# Side-chain swaps in a minibinder against integration host factor subunit alpha

The target is integration host factor subunit alpha.

Target sequence: MRKSDISRRIADQTGFKQIKADDVVDVILQEIKQTLSRGESVILRRFGTFEVYAKNARDGRNPKTGEPAEIAARNIVRFKPGKPFKDAVNNLLLVETNKS

Starting binder: QHPGSMSARLAVAAFTIQAGIELIFQFIKDAREGKSRKEIKADLAKILYGHSAHVSERMLDRLYDVLKEGYKEYLAQQ

Backbone model:
């Protein structure tokens, strides 16, 4: 799903212009990104938790050759869905099936 | 099982749509009721964080400013 699809759905539902709905989306996404970039979790009531597993750069060895190799630092983000979100996703599948 | 990055992208999209809609409607309602900037920011924070203490004041200020601009345009369309 593209960002513009997100903004259009918001605009259609609210009466805001799509350009302004896009600005709202940018703020929400930026907050999520900034929080996760600090290594902090984002806890979204009713949806779940985004958890950050910050893996530091480390000196390691190539497991195939044993030669020294650098493993770059990276952030790994994992979403743990909450029950209301799991239920909503399952209801989407059921509605989609029934609709066709 | 399924890719974590795919699940996270779907979750972010679903949250962003629902949160965006709720934030805009809350702003419109609060502005029509004549609530102050402080009161509106509190209502917006409740939508994003509920009862959590994990509230970014900087983000709420940015969100408020964007919503206020959008509200001015919304009124001009009425």
């Amino acid at each position: 799903m593209r960002k513009s699809d997100i903004s259009r759905r918001i605009a259609d539902q609210t009466g805001f212009k799509q350009i302004k709905a896009d600005d709202v989306v940018d703020v929400i996404l930026q907050e999520i990104k900034q929080t996760l970039s600090r290594g902090e979790s984002v806890i979204l009531r009713r949806f779940g938790t985004f958890e950050v597993y910050a893996k530091n750069a480390r000196d390691g060895r190539n497991p195939k050759t044993g030669e020294p190799a650098e493993i770059a630092a990276r952030n790994i983000v994992r979403f743990k869905p909450g029950k209301p979100f799991k239920d909503a996703v399952n209801n989407l599948l059921l509605v989609e099936t029934n609709k066709s | 099982q399924h890719p974590g990055s795919m699940s996270a992208r779907l979750a972010v999209a679903a949250f962003t749509i629902q949160a965006g809609i709720e934030l805009i409607f809350q702003f419109i309602k609060d502005a029509r009721e004549g609530k102050s900037r402080k009161e509106i920011k509190a209502d917006l924070a409740k939508i994003l964080y509920g009862h959590s203490a994990h509230v970014s004041e900087r983000m709420l200020d940015r969100l408020y400013d964007v919503l206020k601009e959008g509200y001015k345009e919304y009124l001009a369309q009425q």

All structures and binding outcomes described here are computed predictions, not experimental measurements.

## Y74K

The Y74K variant is predicted to bind more strongly than the starting design. In binder helix 3, tyrosine lies against target G15 and F16, whereas lysine keeps only F16, and binder I28 also loses its contact with F16. These losses do not explain the gain, but the swap is carried forward.

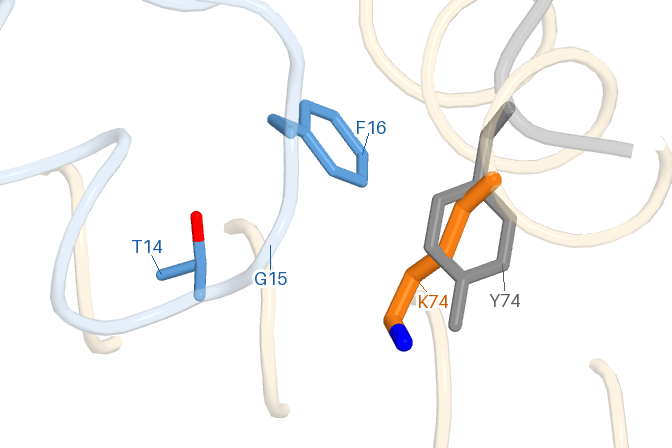
Y74K beside target T14, G15 and F16, with the old side chain gray, the new one orange and target residues blue. Each close-up shows one of several predicted models, with close polar atoms joined by dashes; a bond that most other predictions lack is treated as absent in the text.

## G20F/F25L/M59H/G70F

Predicted binding after G20F/F25L/M59H/G70F is far worse than that of the best design so far, and the variant cannot be placed reliably on the target. Beforehand, binder F25 meets target T14, binder M59 meets target V27, Q30 and E31, and both glycines lie just within reach of the target. Phenylalanine may be too bulky for the glycine sites, though no single swap can be blamed. None is kept.

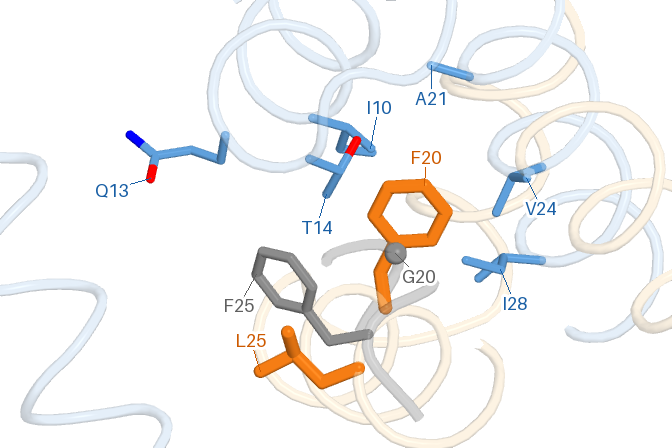
F25L and G20F laid onto the earlier design's pose, near target I10, T14, V24 and I28.

## Y71H

For Y71H, the predicted verdict is an impaired binder. The helix 3 tyrosine only grazes target F16, while histidine rests against it. Closer contact does not account for the decline, and Y71 stays.

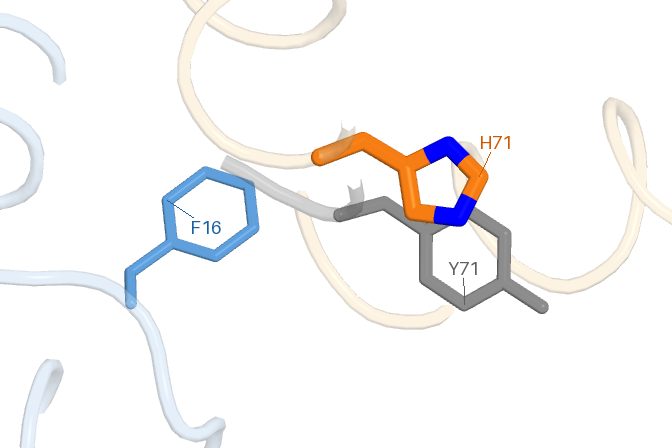
Y71H next to target F16.

## T16V

The T16V variant is expected to bind about as strongly as the best design so far. In helix 1, either side chain sits among target I6, V25 and I28, consistent with their similar branched shapes. Elsewhere, binder A8 gains target F50, while binder Y49 and M59 lose target E31 and V27, respectively. The swap is not adopted.

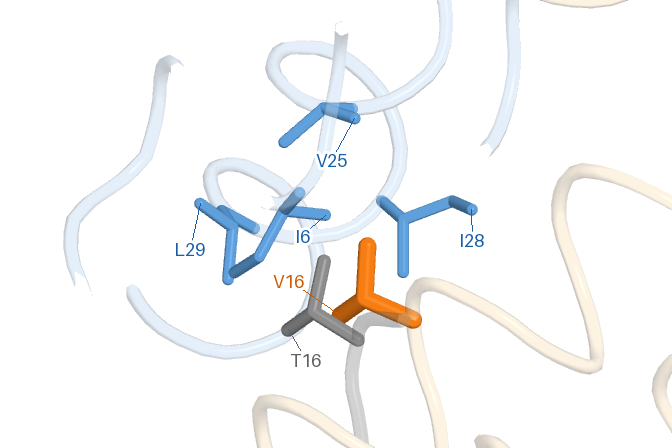
T16V among target I6, V25, I28 and L29.

## F15M/I24V

Modelled binding after F15M/I24V is worse than that of the best design so far. At binder position 15, methionine retains target I32, L44 and F47 but exchanges I28 for F50. Further along helix 1, the shorter valine keeps target T14 and F16 but no longer reaches target V24. Looser hydrophobic packing at either site could be responsible, and the pair is set aside.

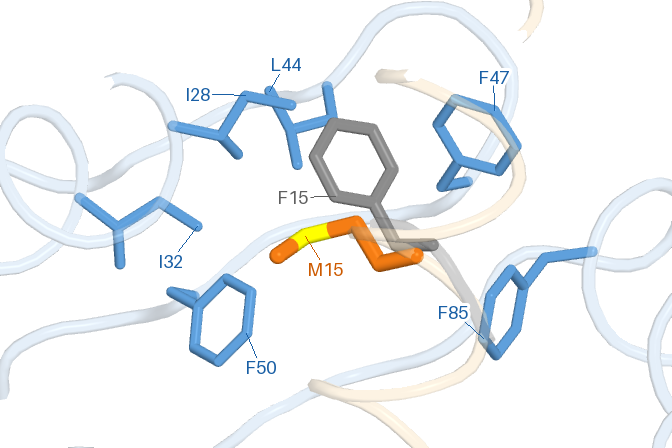
F15M with target I28, I32, L44, F47 and F50.

## F15S/L23I/F25I/K74E

The F15S/L23I/F25I/K74E design is predicted to be severely impaired and is dropped. It has no dependable bound arrangement, so its new contacts are unknown. Small, polar serine would be a poor substitute for binder F15 against target I28, I32, L44 and F47. However, the other swaps alter residues that touch target I28, T14 and F16, and they may contribute too.

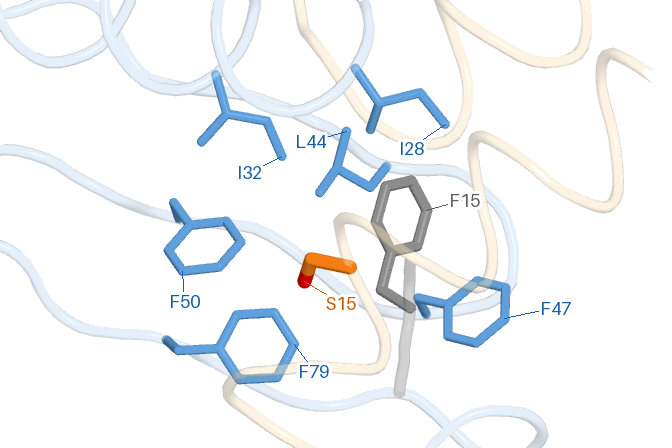
F15S laid onto the earlier design's pose, near target I28, I32, L44 and F47.

## G20Y/Q77W

The G20Y/Q77W variant is predicted to bind less strongly than the best design so far. Tyrosine presses into target I10, V24, V25 and I28, a patch that glycine scarcely reaches. The binder shifts, and its T16 loses target I6, V25 and I28. Position 77, near the binder's end, remains marginal to target K17, so crowding by tyrosine seems the likelier cause. Neither swap is retained.

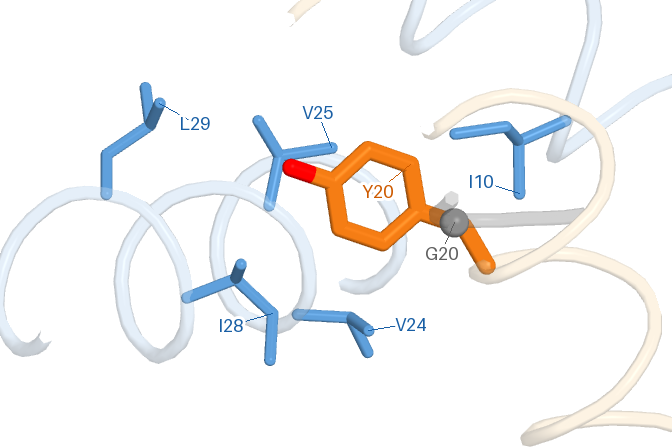
G20Y against target I10, V24, V25 and I28.

## A13M

Computed binding after A13M is worse than that of the best design so far. The longer helix 1 side chain keeps target I6 and adds target M1, while binder H54 gains target E40. The added contacts leave the decline unexplained, and alanine stays.

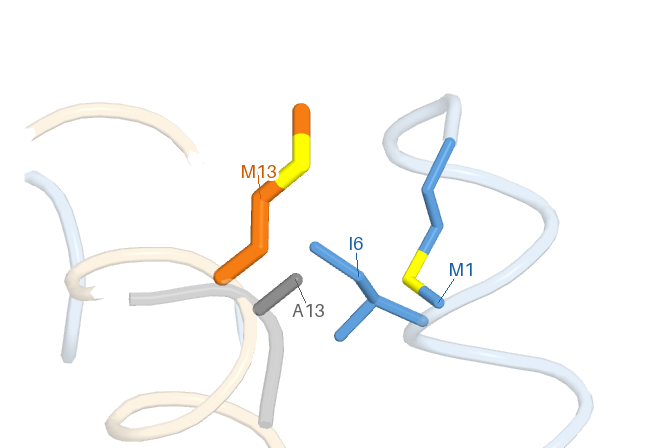
A13M beside target M1 and I6.

## F15M/S52M

For F15M/S52M, the prediction is an improved binder, and both swaps are carried forward. Of the target residues that F15 contacts, M15 keeps only F47. In the binder loop, S52 has no stable partner, whereas M52 brushes target I28, E31, I32 and I43 to R45. The backbones of binder Y49 and G50 gain hydrogen bonds to target R45 and R46, respectively, while Y49 leaves target E31 and binder L23 loses target I28.

Since F15M fares worse when paired with I24V, its effect may depend on its neighbours. One reading is that removing the ring lets M52 approach the same hydrophobic patch, drawing the loop toward the target strand.

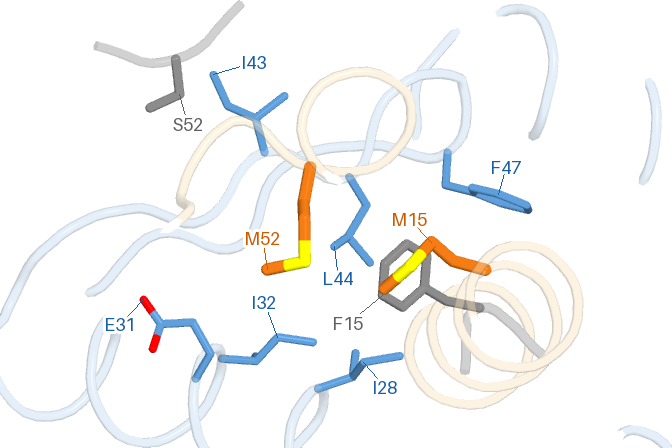
F15M and S52M with target I28, E31, I32, I43, L44 and F47.

## I28K/H54Y

The I28K/H54Y variant is expected to bind about as strongly as the best design so far, now Y74K/F15M/S52M. Binder I28 only skims target T14 and F16, whereas lysine hydrogen-bonds to the T14 backbone and leans on F16. In the loop, tyrosine gives up histidine's contact with target T35 and its hydrogen bond to the target S41 backbone. Gain and loss may cancel, and neither swap is kept.

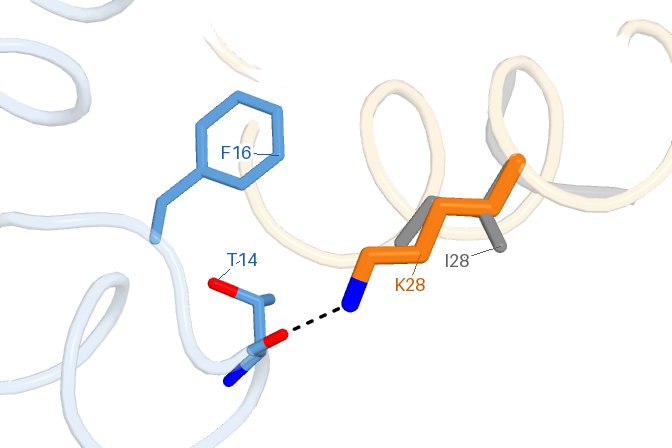
I28K beside target T14 and F16.

## A14I/T16V/A53S/K74Y

Predicted binding after A14I/T16V/A53S/K74Y is better than that of the best design so far, and all four swaps are carried forward. Binder I14 offers target F47 a larger hydrophobic surface than alanine does, and V16 keeps target I6, V25 and I28. Binder S53 preserves the backbone pairing with target I43 and adds a side-chain hydrogen bond to that backbone. The restored Y74 again covers target G15 as well as F16.

The loop also gains contacts, with binder M52 against target E31 and hydrogen bonds from binder H54 to target E40 and from the binder S56 backbone to E31. Firmer loop anchoring and fuller packing on F47 are plausible causes, given that T16V alone is neutral and lysine outperforms tyrosine at position 74 in the starting design. This design does not separate their contributions.

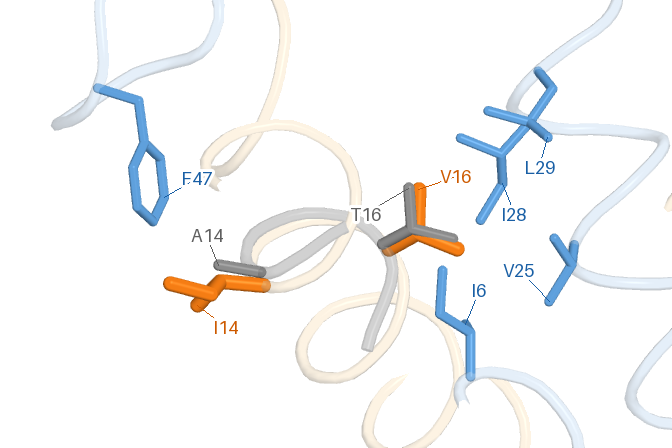
T16V and A14I with target I6, V25, I28 and F47.

## V55R

For V55R, the computed verdict is an equivalent binder. The loop valine only grazes target E31, and arginine finds no lasting partner despite its complementary charge. This side chain appears to contribute little, and valine stays.

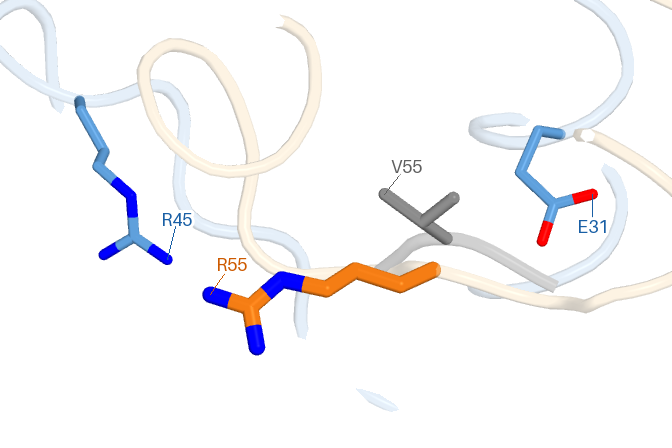
V55R near target E31 and R45.

## L23M

The L23M variant is predicted to bind about as strongly as the best design so far. Methionine in helix 1 reaches target I28 more fully than leucine does, and binder E73 gains a salt bridge to target K20, but binder M52 loses target E31. These changes may offset one another, and the swap is not adopted.

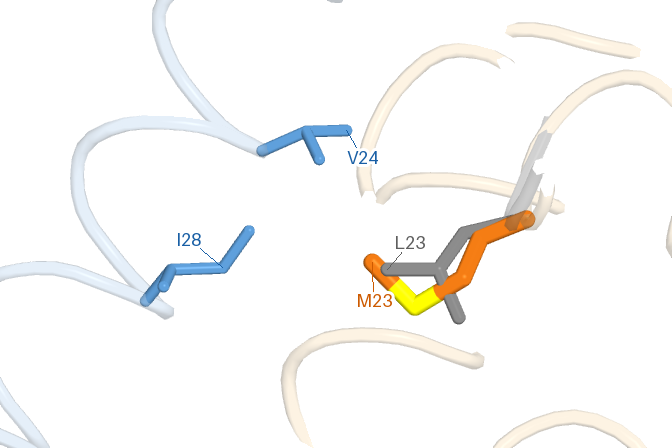
L23M beside target V24 and I28.

## G70F

Modelled binding after G70F is far worse than that of the best design so far, so glycine stays. G70 in helix 3 lightly touches target F16 and K20. The new ring settles against F16, but binder V66 loses K20 and binder Y74 loses target G15. New contacts from binder A13 to target M1 and from binder E73 to K20 do not compensate. Glycine probably allows a close approach of the helix that a ring obstructs, which would also fit the earlier design containing G70F.

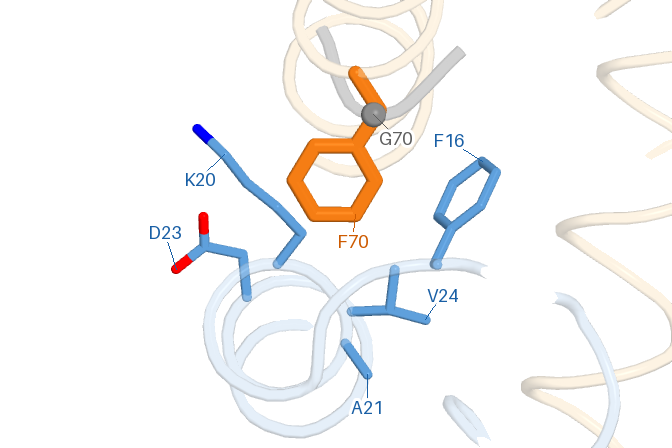
G70F with target F16, K20, D23 and V24.

## G20R/R58N

The G20R/R58N design is predicted to be greatly impaired and is discarded. Arginine at binder position 20 extends among target I6, I10, A21, V24 and V25, while binder A13 and V16 lose target I6 and binder I21 loses target Q13. In helix 3, R58N removes only a faint contact with target Q34. A bulky, charged group in a nonpolar patch is the likelier cause. Every design that enlarges G20 fares worse, although each includes other swaps.

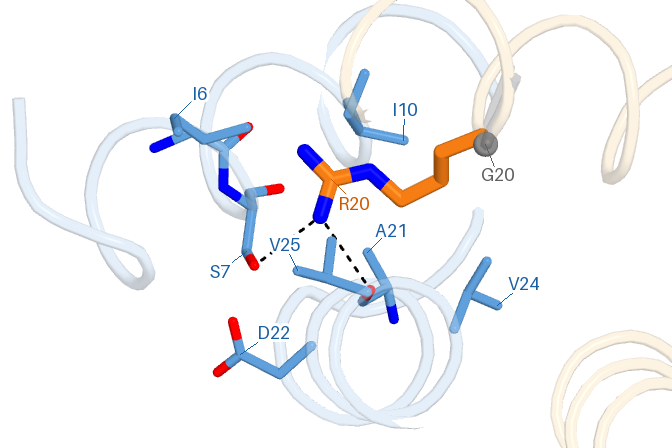
G20R among target I6, I10, A21, V24 and V25.

## A8G

The A8G variant is expected to bind about as strongly as the best design so far. Alanine in helix 1 rests on target F50 and F79, which glycine hardly reaches. The methyl group seems to add little there, and the swap is not kept.

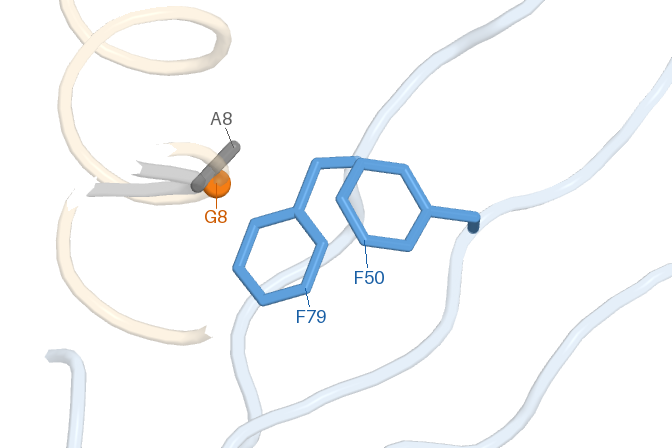
A8G beside target F50 and F79.

## The resulting design and the target's preferences

The best design overall carries A14I/F15M/T16V/S52M/A53S, with position 74 back at its original tyrosine. It is predicted to bind far better than the starting design, and its interface is modelled with confidence.

Final binder: QHPGSMSARLAVAIMVIQAGIELIFQFIKDAREGKSRKEIKADLAKILYGHMSHVSERMLDRLYDVLKEGYKEYLAQQ

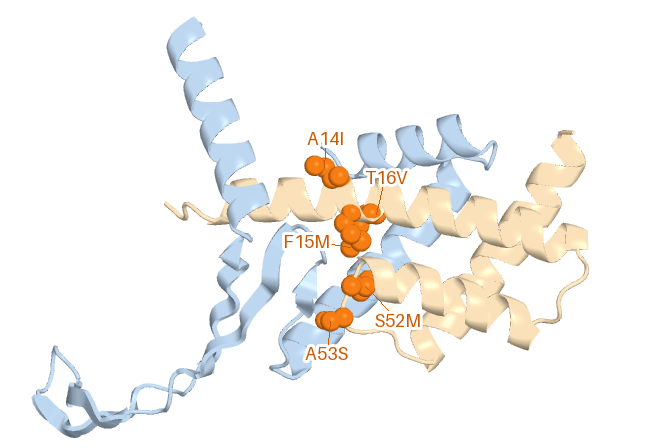
The whole final complex, with the target pale blue, the binder pale orange and side chains that differ from the start as orange spheres.

The predictions favor a largely hydrophobic face on binder helix 1. Its A11, V12, I14 and M15 meet the target's aromatic cluster of F47, F50, F79 and F85. Binder V16, I17, I21, I24 and F25 continue the surface across target I6, I10, T14, F16, V25 and I28. On helix 3, binder M59, L63 and V66 supply nonpolar contacts around target V24 and V27, acidic E69 pairs with target K20, and Y74 covers target G15 and F16.

In the binder loop, the favored arrangement combines M52, introduced together with M15, and polar groups able to form hydrogen bonds. Binder S53 pairs with the target strand at I43, H54 engages target E40 and S41, and S56 engages target E31. Binder positions 8, 23 and 55 tolerate the swaps tried there.

The predictions also favor keeping binder G70, A13 and probably G20 small, and retaining Y71. The main things to avoid are bulk where the helices approach the target closely and, more tentatively, charged or small polar side chains in the hydrophobic sites at binder positions 20 and 15. A larger side chain can touch more of the target and still weaken predicted binding.